# Designing a nanobody against a Photorhabdus protein

Target sequence: MINEQDIYERIKQVLANAPRNQYTAELHLQMIKYADELKNITAKDFCEGVGLTQSFGTEFSKMRNLTQRLKTAGLNTDLL

Starting nanobody sequence: QVQLVESGGGLVRPGGSLRLSCAASGSNYIILEYGWYRQAPGKQRELVARIFNIDPPDYADSVKGRFTISRDNAKNAVYLQMNSLKPEDTAVYYCNADAGLDGEDEYWGQGTQVTVSS

The target is a protein, or possibly one domain of a protein, encoded in genome segment 17/17 of Photorhabdus luminescens subsp. laumondii TTO1. The site spans two stretches of helix and loop. One includes target Leu15 to Arg20 and Tyr23, and the other includes target Val50 to Thr53 and Phe56. In the starting nanobody, the binding loop CDR2 meets the first stretch, while CDR1 and CDR3 reach both.

All structures and outcomes here are computed predictions, with no binding measurements behind them. Residues are numbered sequentially along each chain, not by an antibody scheme. Each trial alters the current lead, the best design so far.

## Trial 1: F52Q

Problem: What happens when F52Q puts a polar amide in place of an aromatic ring in CDR2?

Solution: The variant is less likely to bind, by the model, and is set aside. Binder Phe52 rests against target Pro19, Arg20 and Tyr23, whereas Gln52 reaches only Arg20. That arginine also switches its salt bridge from binder Glu33 to Asp98, and binder Asn53 loses a hydrogen bond to the backbone of target Leu15. The ring probably covers this patch in a way that glutamine cannot.

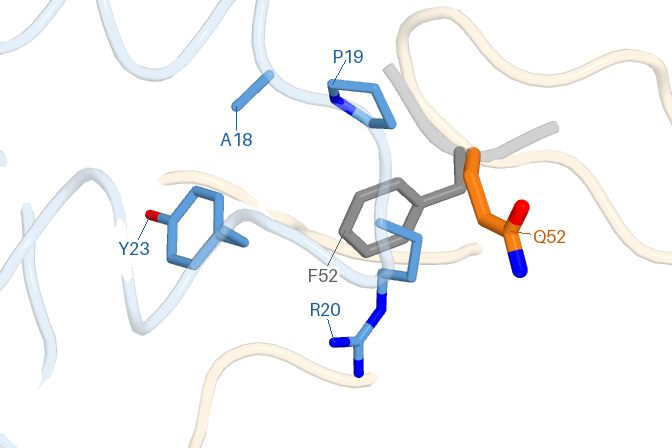
F52Q, with the old side chain in gray, the new one in orange and target Ala18, Pro19, Arg20 and Tyr23 in blue. Throughout, dashed lines are the polar contacts of just the one model drawn; the text follows the consensus of the predictions, so the two can differ.

## Trial 2: E104S

Problem: How does the design fare when E104S trades a CDR3 glutamate for a small, neutral serine?

Solution: The calculation favors the change, which enters the current lead. Binder Glu104 only grazes target Ser55, and Ser104 has no lasting contact with the target, so the contacts do not explain the gain.

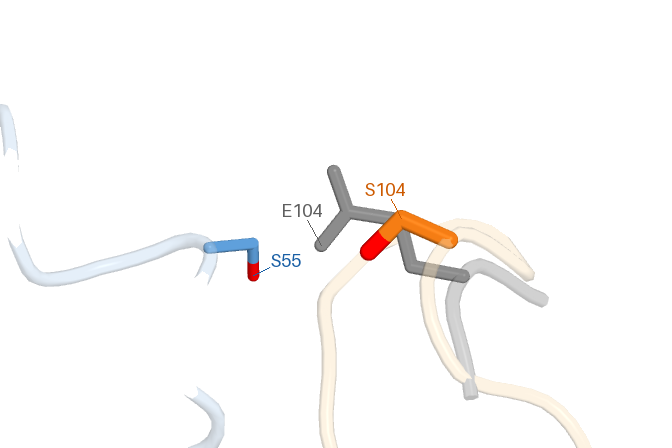
E104S beside target Ser55.

## Trial 3: D105R

Problem: What follows when D105R reverses a charge in CDR3?

Solution: The result is far inferior by the score. Binder Asp105 both lies against target Thr53 and hydrogen-bonds to it, while Arg105 stays in contact without the bond. In CDR1, binder Tyr29 and Ile30 lose their packing against target Thr53 and Gly51, respectively. A short hydrogen-bond acceptor seems to suit the threonine better than a long donor does.

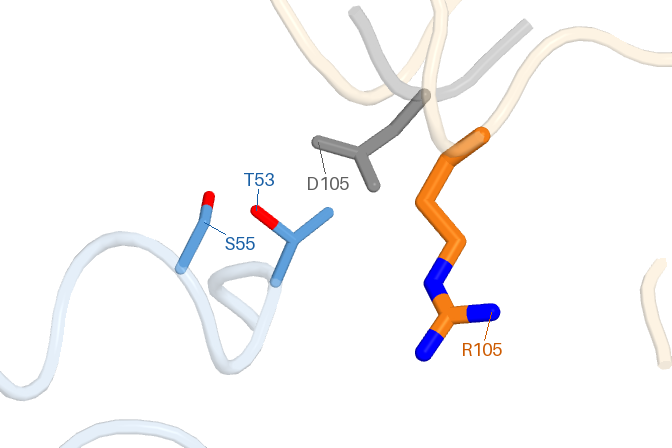
D105R with target Thr53 and Ser55.

## Trial 4: E106Q

Problem: E106Q removes a CDR3 charge while keeping the side chain's size. What is the effect?

Solution: This change is disfavored by the calculation. Neither Glu106 nor Gln106 of the binder holds a steady contact with the target, leaving the cause unclear. Taken with E104S, it shows that removing a negative charge from this loop has no uniform effect.

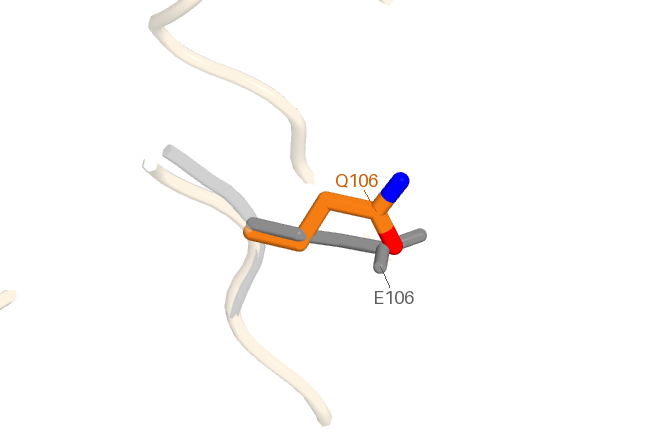
E106Q, with no target residue near enough to be drawn.

## Trial 5: Y29H

Problem: How does Y29H, which brings a smaller ring to CDR1, compare with the current lead?

Solution: The two are about level by the score, and the lead keeps its tyrosine. Binder Tyr29 touches target Leu52 and Thr53, but His29 touches only Thr53. Binder Ile30 also parts from target Val50. Both lost contacts therefore appear dispensable.

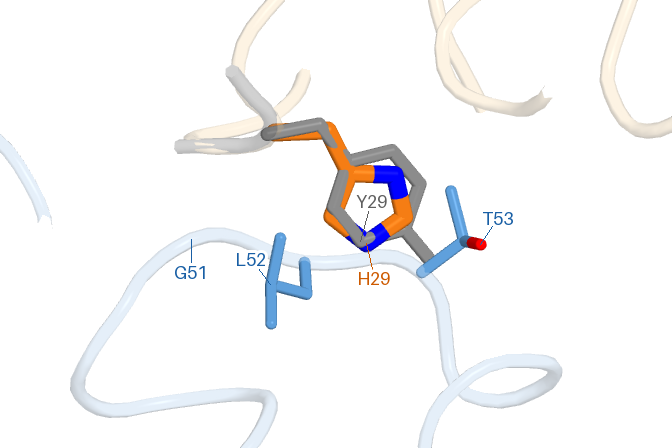
Y29H near target Gly51, Leu52 and Thr53.

## Trial 6: A99K and G100I

Problem: What happens when A99K and G100I enlarge two neighboring CDR3 residues?

Solution: The design becomes much less likely to bind, by the model. Binder Ala99 lightly brushes target Thr53 and Phe56, and binder Gly100 brushes Phe56. The variant cannot be placed reliably on the target. Crowding, the added charge or the loss of glycine's backbone freedom could be responsible, and the two changes cannot be judged separately.

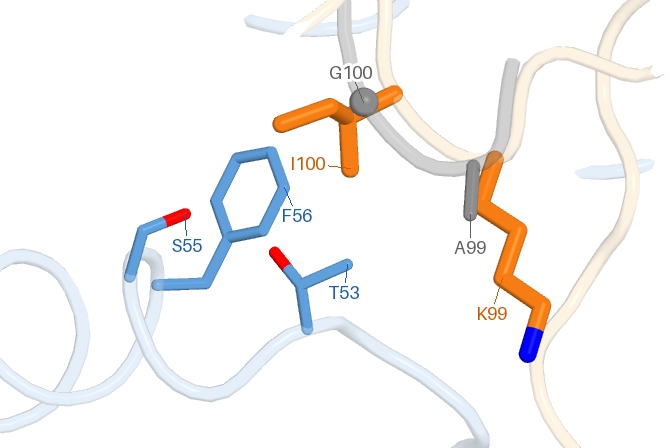
A99K and G100I with target Thr53, Ser55 and Phe56.

## Trial 7: F52L

Problem: F52L keeps this CDR2 position hydrophobic but removes its ring. How does it fare?

Solution: The calculation strongly disfavors it. Where binder Phe52 sits against target Pro19, Arg20 and Tyr23, the leucine variant yields no dependable binding arrangement. Hydrophobicity alone seems insufficient, perhaps because proline, arginine and tyrosine all pair well with a flat aromatic ring.

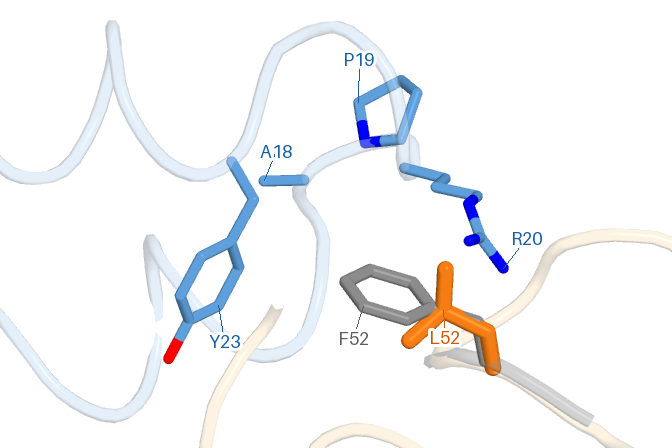
F52L beside target Ala18, Pro19, Arg20 and Tyr23.

## Trial 8: I30T

Problem: What does I30T do by making a branched CDR1 side chain smaller and polar?

Solution: By the score, it is far inferior to the current lead. Binder Ile30 nestles against target Val50 and Gly51 and makes a backbone-to-backbone hydrogen bond with Gly51. With Thr30, the position of the nanobody is uncertain. Threonine could in principle make the same backbone bond, so isoleucine's nonpolar bulk may be what seats the loop.

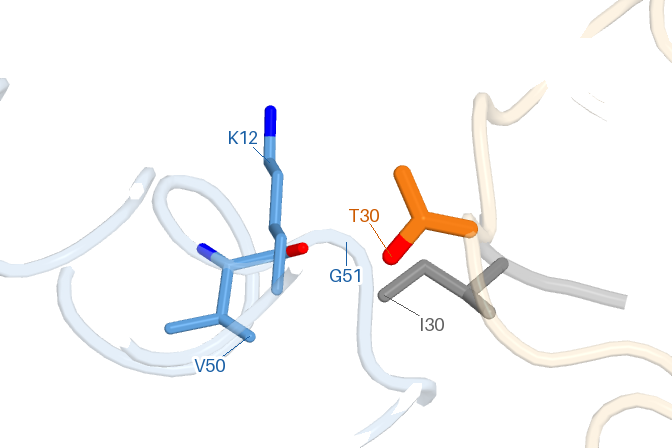
I30T laid onto the earlier design's pose, with target Lys12, Val50 and Gly51.

## Trial 9: A99F

Problem: What comes of A99F, which replaces a CDR3 methyl group with a large aromatic side chain?

Solution: Binding is about as likely as before, by the model, and the change is not kept. Binder Ala99 scarcely reaches target Thr53 and Phe56, while Phe99 packs against Thr53. Binder Tyr29 gains contact with target Gly51, but binder Ile30 and Asp105 lose packing with target Val50 and Thr53, respectively. The gains and losses may cancel.

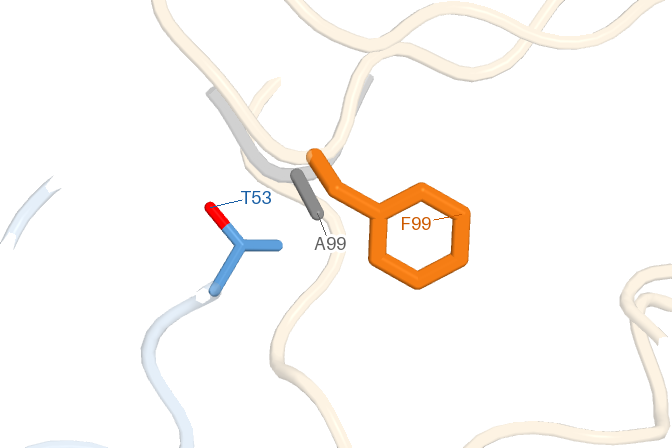
A99F next to target Thr53.

## Trial 10: I30V and F52M

Problem: How do two hydrophobic swaps, I30V in CDR1 and F52M in CDR2, perform together?

Solution: The pair is heavily disfavored by the calculation. In the current lead, binder Ile30 meets target Val50 and Gly51, and binder Phe52 meets target Pro19, Arg20 and Tyr23. No trustworthy complex emerges for the variant. Shortening one side chain and removing the other's ring may loosen both halves of the site, though each change's share is unknown.

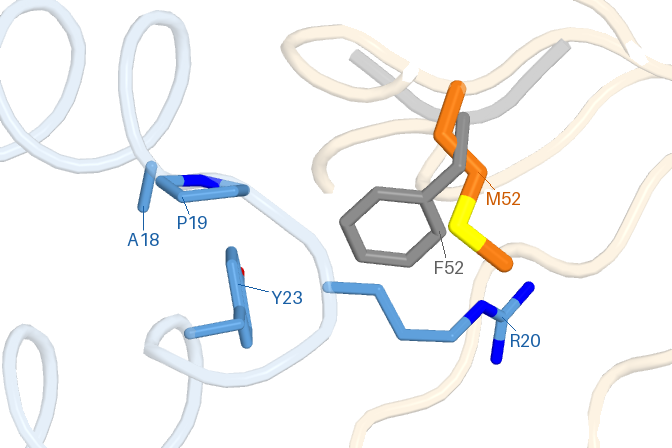
F52M laid onto the earlier design's pose, with target Ala18, Pro19, Arg20 and Tyr23.

## Trial 11: Y29T and I54H

Problem: What results when Y29T shrinks a CDR1 residue and I54H brings a polar ring to CDR2?

Solution: This design is superior by the score and becomes the current lead, with E104S retained. Binder Thr29 keeps the tyrosine's contact with target Thr53 but gives up Leu52. Binder Ile54 leans on target Asn17, whereas His54 only skims Ala16 and Asn17. Binder Ile30 also loses target Val50. These reduced contacts do not account for the improvement, and neither change can be credited alone.

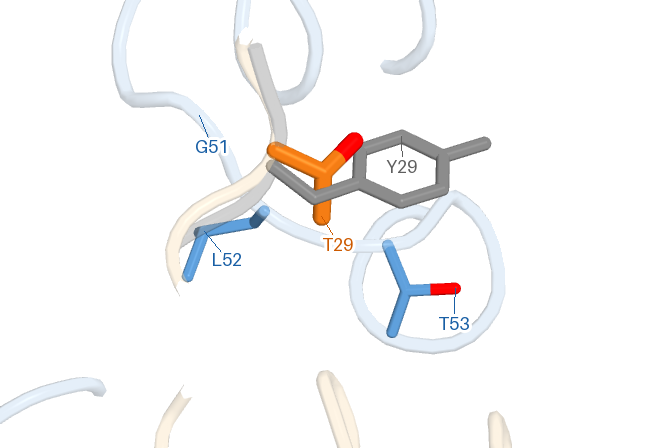
Y29T with target Gly51, Leu52 and Thr53.

## Trial 12: I30L and L101F

Problem: I30L moves a side-chain branch in CDR1, and L101F adds a ring in CDR3. What is their joint effect?

Solution: The model makes this variant much less likely to bind. Binder Leu30 retains the backbone bond to target Gly51 but shifts its packing from Gly51 to Leu15. Binder Phe101 meets target Tyr23, as leucine does. Although binder His54 gains a hydrogen bond to target Asn17, binder Asp102 loses its salt bridge to target Arg20, and binder Asp105 its hydrogen bond to target Thr53. Those CDR3 losses plausibly outweigh the gain.

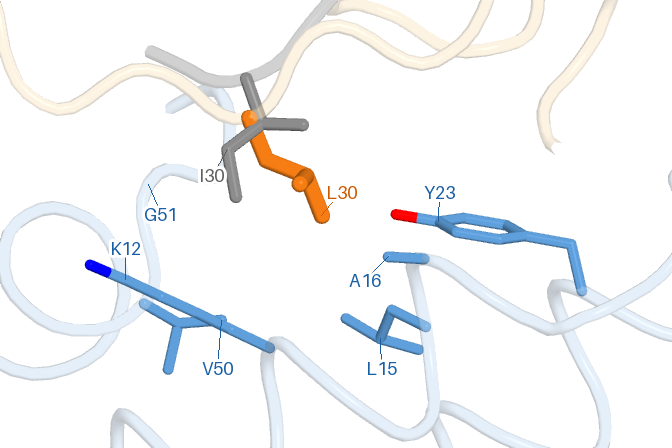
I30L among target Lys12, Leu15, Ala16, Tyr23, Val50 and Gly51.

## Trial 13: F52Y

Problem: What happens when F52Y adds a hydroxyl to the CDR2 phenylalanine?

Solution: The change is strongly disfavored by the calculation. Binder Tyr52 still covers target Pro19 and Arg20 and gains a hydrogen bond to the Ala18 backbone, but it loses Tyr23. Next door, binder Asn53 loses its bonds to the backbone of target Leu15 and Ala18, along with its contact with Ala16. The hydroxyl appears to win its bond by displacing a well-placed neighbor.

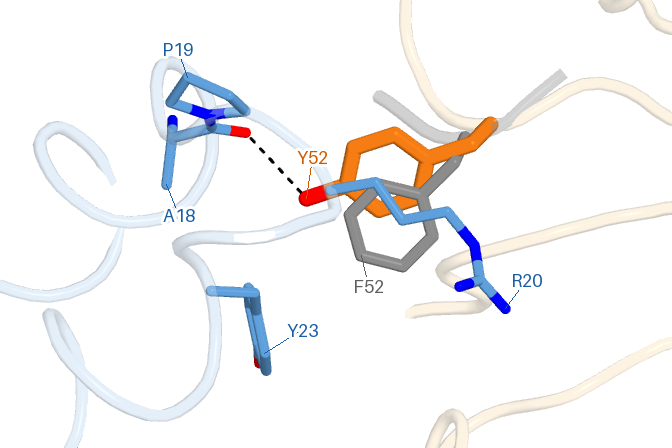
F52Y alongside target Ala18, Pro19, Arg20 and Tyr23.

## Trial 14: D55S and L101F

Problem: How does the design respond when D55S removes a CDR2 carboxylate and L101F enlarges a CDR3 residue?

Solution: It is far inferior by the score. Binder Asp55 normally touches target Pro19 and hydrogen-bonds to the Arg20 backbone, while binder Leu101 lies against target Tyr23. The variant's placement is too uncertain to read new contacts from. L101F is shared with trial 12, but in both cases its partner could be the cause.

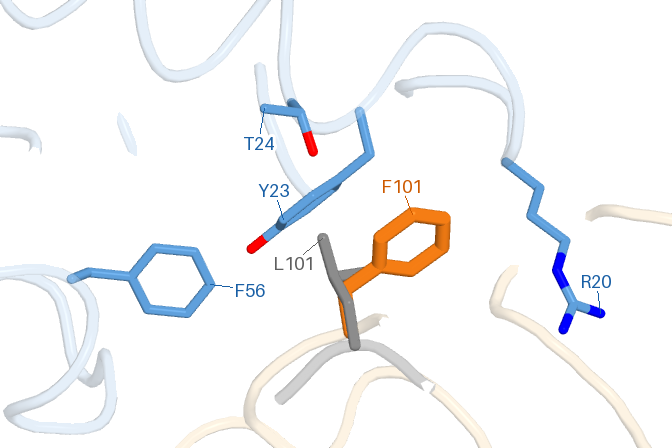
L101F with target Arg20, Tyr23, Thr24 and Phe56.

## Trial 15: L32I and L101I

Problem: What is the effect of turning two leucines into their isomer, through L32I in CDR1 and L101I in CDR3?

Solution: Binding becomes far less likely, by the model. Both binder positions contact target Tyr23 before and after. The new feature is that binder Arg50 comes close to target Arg20, a pairing of like charges also present in the starting design. Repulsion or a poorer fit from branching nearer the backbone may contribute.

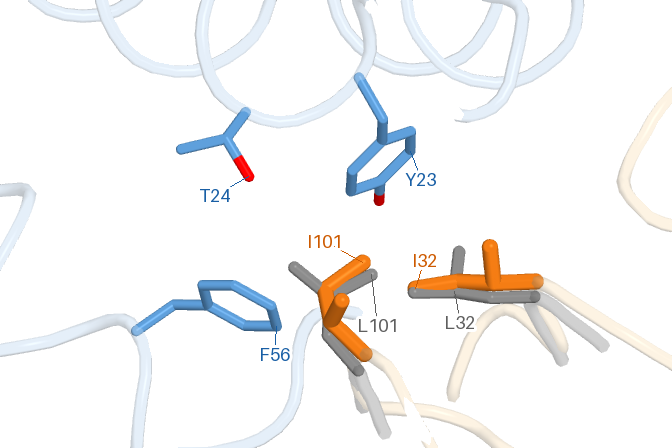
L32I and L101I near target Tyr23, Thr24 and Phe56.

## Trial 16: A99T

Problem: How does A99T, which places a small, branched polar residue in CDR3, turn out?

Solution: The calculation disfavors it by a wide margin. Binder Thr99, like alanine, hardly touches target Thr53 and Phe56, and binder His54 gains a hydrogen bond to target Asn17. The contacts offer no explanation. Size alone is an unlikely one, since an earlier lead tolerates phenylalanine here.

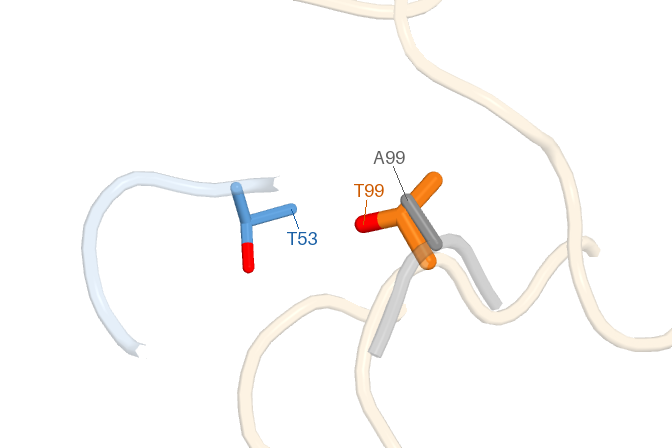
A99T beside target Thr53.

## Trial 17: D105T

Problem: What happens when D105T offers a hydroxyl in place of a CDR3 carboxylate?

Solution: The variant is inferior by the score. Binder Thr105 remains against target Thr53 but lacks aspartate's hydrogen bond, and the salt bridge from binder Asp102 to target Arg20 disappears. New hydrogen bonds from binder Asn28 to the target Glu48 backbone and from binder His54 to target Asn17 apparently do not compensate. As with D105R, the bond to Thr53 seems to matter.

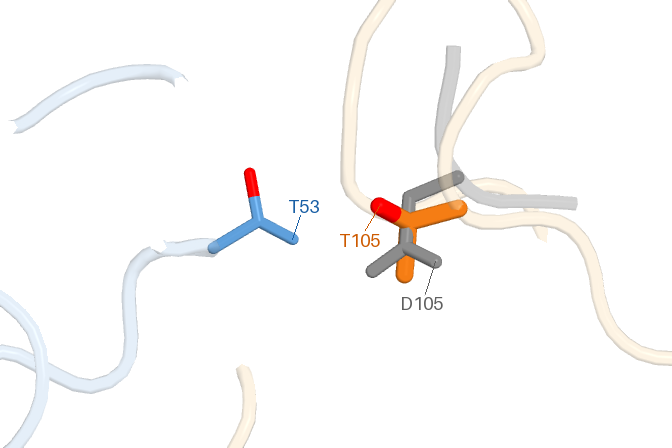
D105T next to target Thr53.

## Trial 18: D55T

Problem: What does the same swap do in CDR2, as D55T?

Solution: It leaves the design much less likely to bind, by the model. Binder Thr55 preserves the contact with target Pro19 but loses the hydrogen bond to the Arg20 backbone. A carboxylate is a good acceptor for a backbone NH, and losing that pairing is the likely cost.

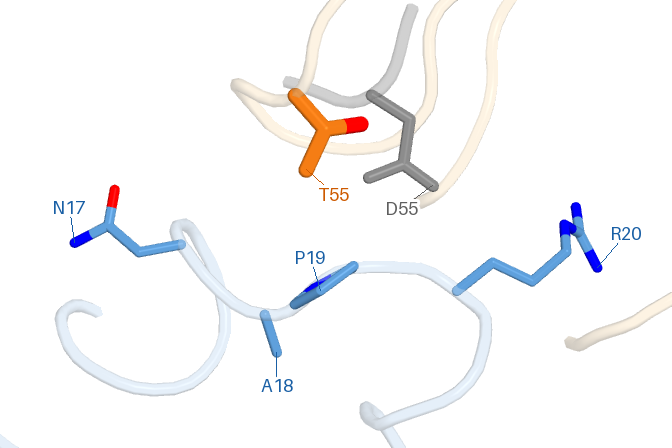
D55T with target Asn17, Ala18, Pro19 and Arg20.

## The resulting design

The best design overall is the lead from trial 11, carrying Y29T, I54H and E104S. It is far superior to the start by the score, and its interface is predicted with moderate confidence.

Final sequence: QVQLVESGGGLVRPGGSLRLSCAASGSNTIILEYGWYRQAPGKQRELVARIFNHDPPDYADSVKGRFTISRDNAKNAVYLQMNSLKPEDTAVYYCNADAGLDGSDEYWGQGTQVTVSS

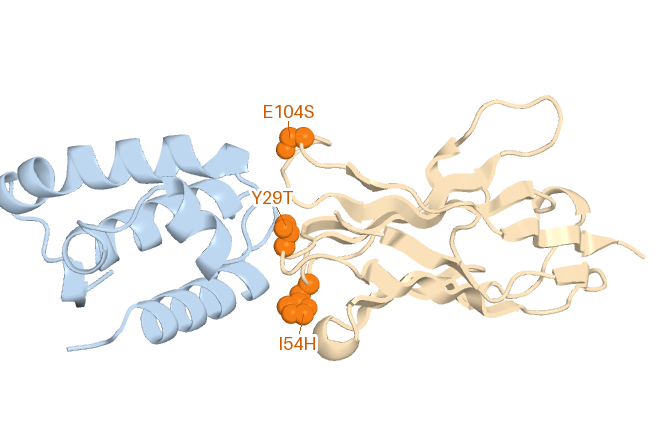
The whole final complex, with the target in pale blue, the binder in pale orange and the side chains changed by Y29T, I54H and E104S as orange spheres.

## What this target wants from a binder

Around target Pro19, Arg20 and Tyr23, the predictions favor a plain aromatic ring at binder position 52, where phenylalanine outperforms glutamine, leucine and tyrosine. Nearby, the favored design bonds to the target backbone through the short polar side chains of binder Asn53 and Asp55, and pairs binder Asp102 with target Arg20. Binder Leu32 and Leu101 supply nonpolar contact with target Tyr23, though the preference for leucine rests on paired changes.

On the other stretch, the predictions favor nonpolar Ile30 of the binder against target Gly51, and binder Asp105 as a hydrogen-bond partner for target Thr53. The computed gains come from more lightly engaged binder positions: serine at 104, and threonine at 29 together with histidine at 54.

The calculation argues against threonine at binder positions 30, 55, 99 and 105, arginine at 105, glutamine at 106, and lysine at 99 combined with isoleucine at 100. It also disfavors the variants that gain a new hydrogen bond while giving up established ones.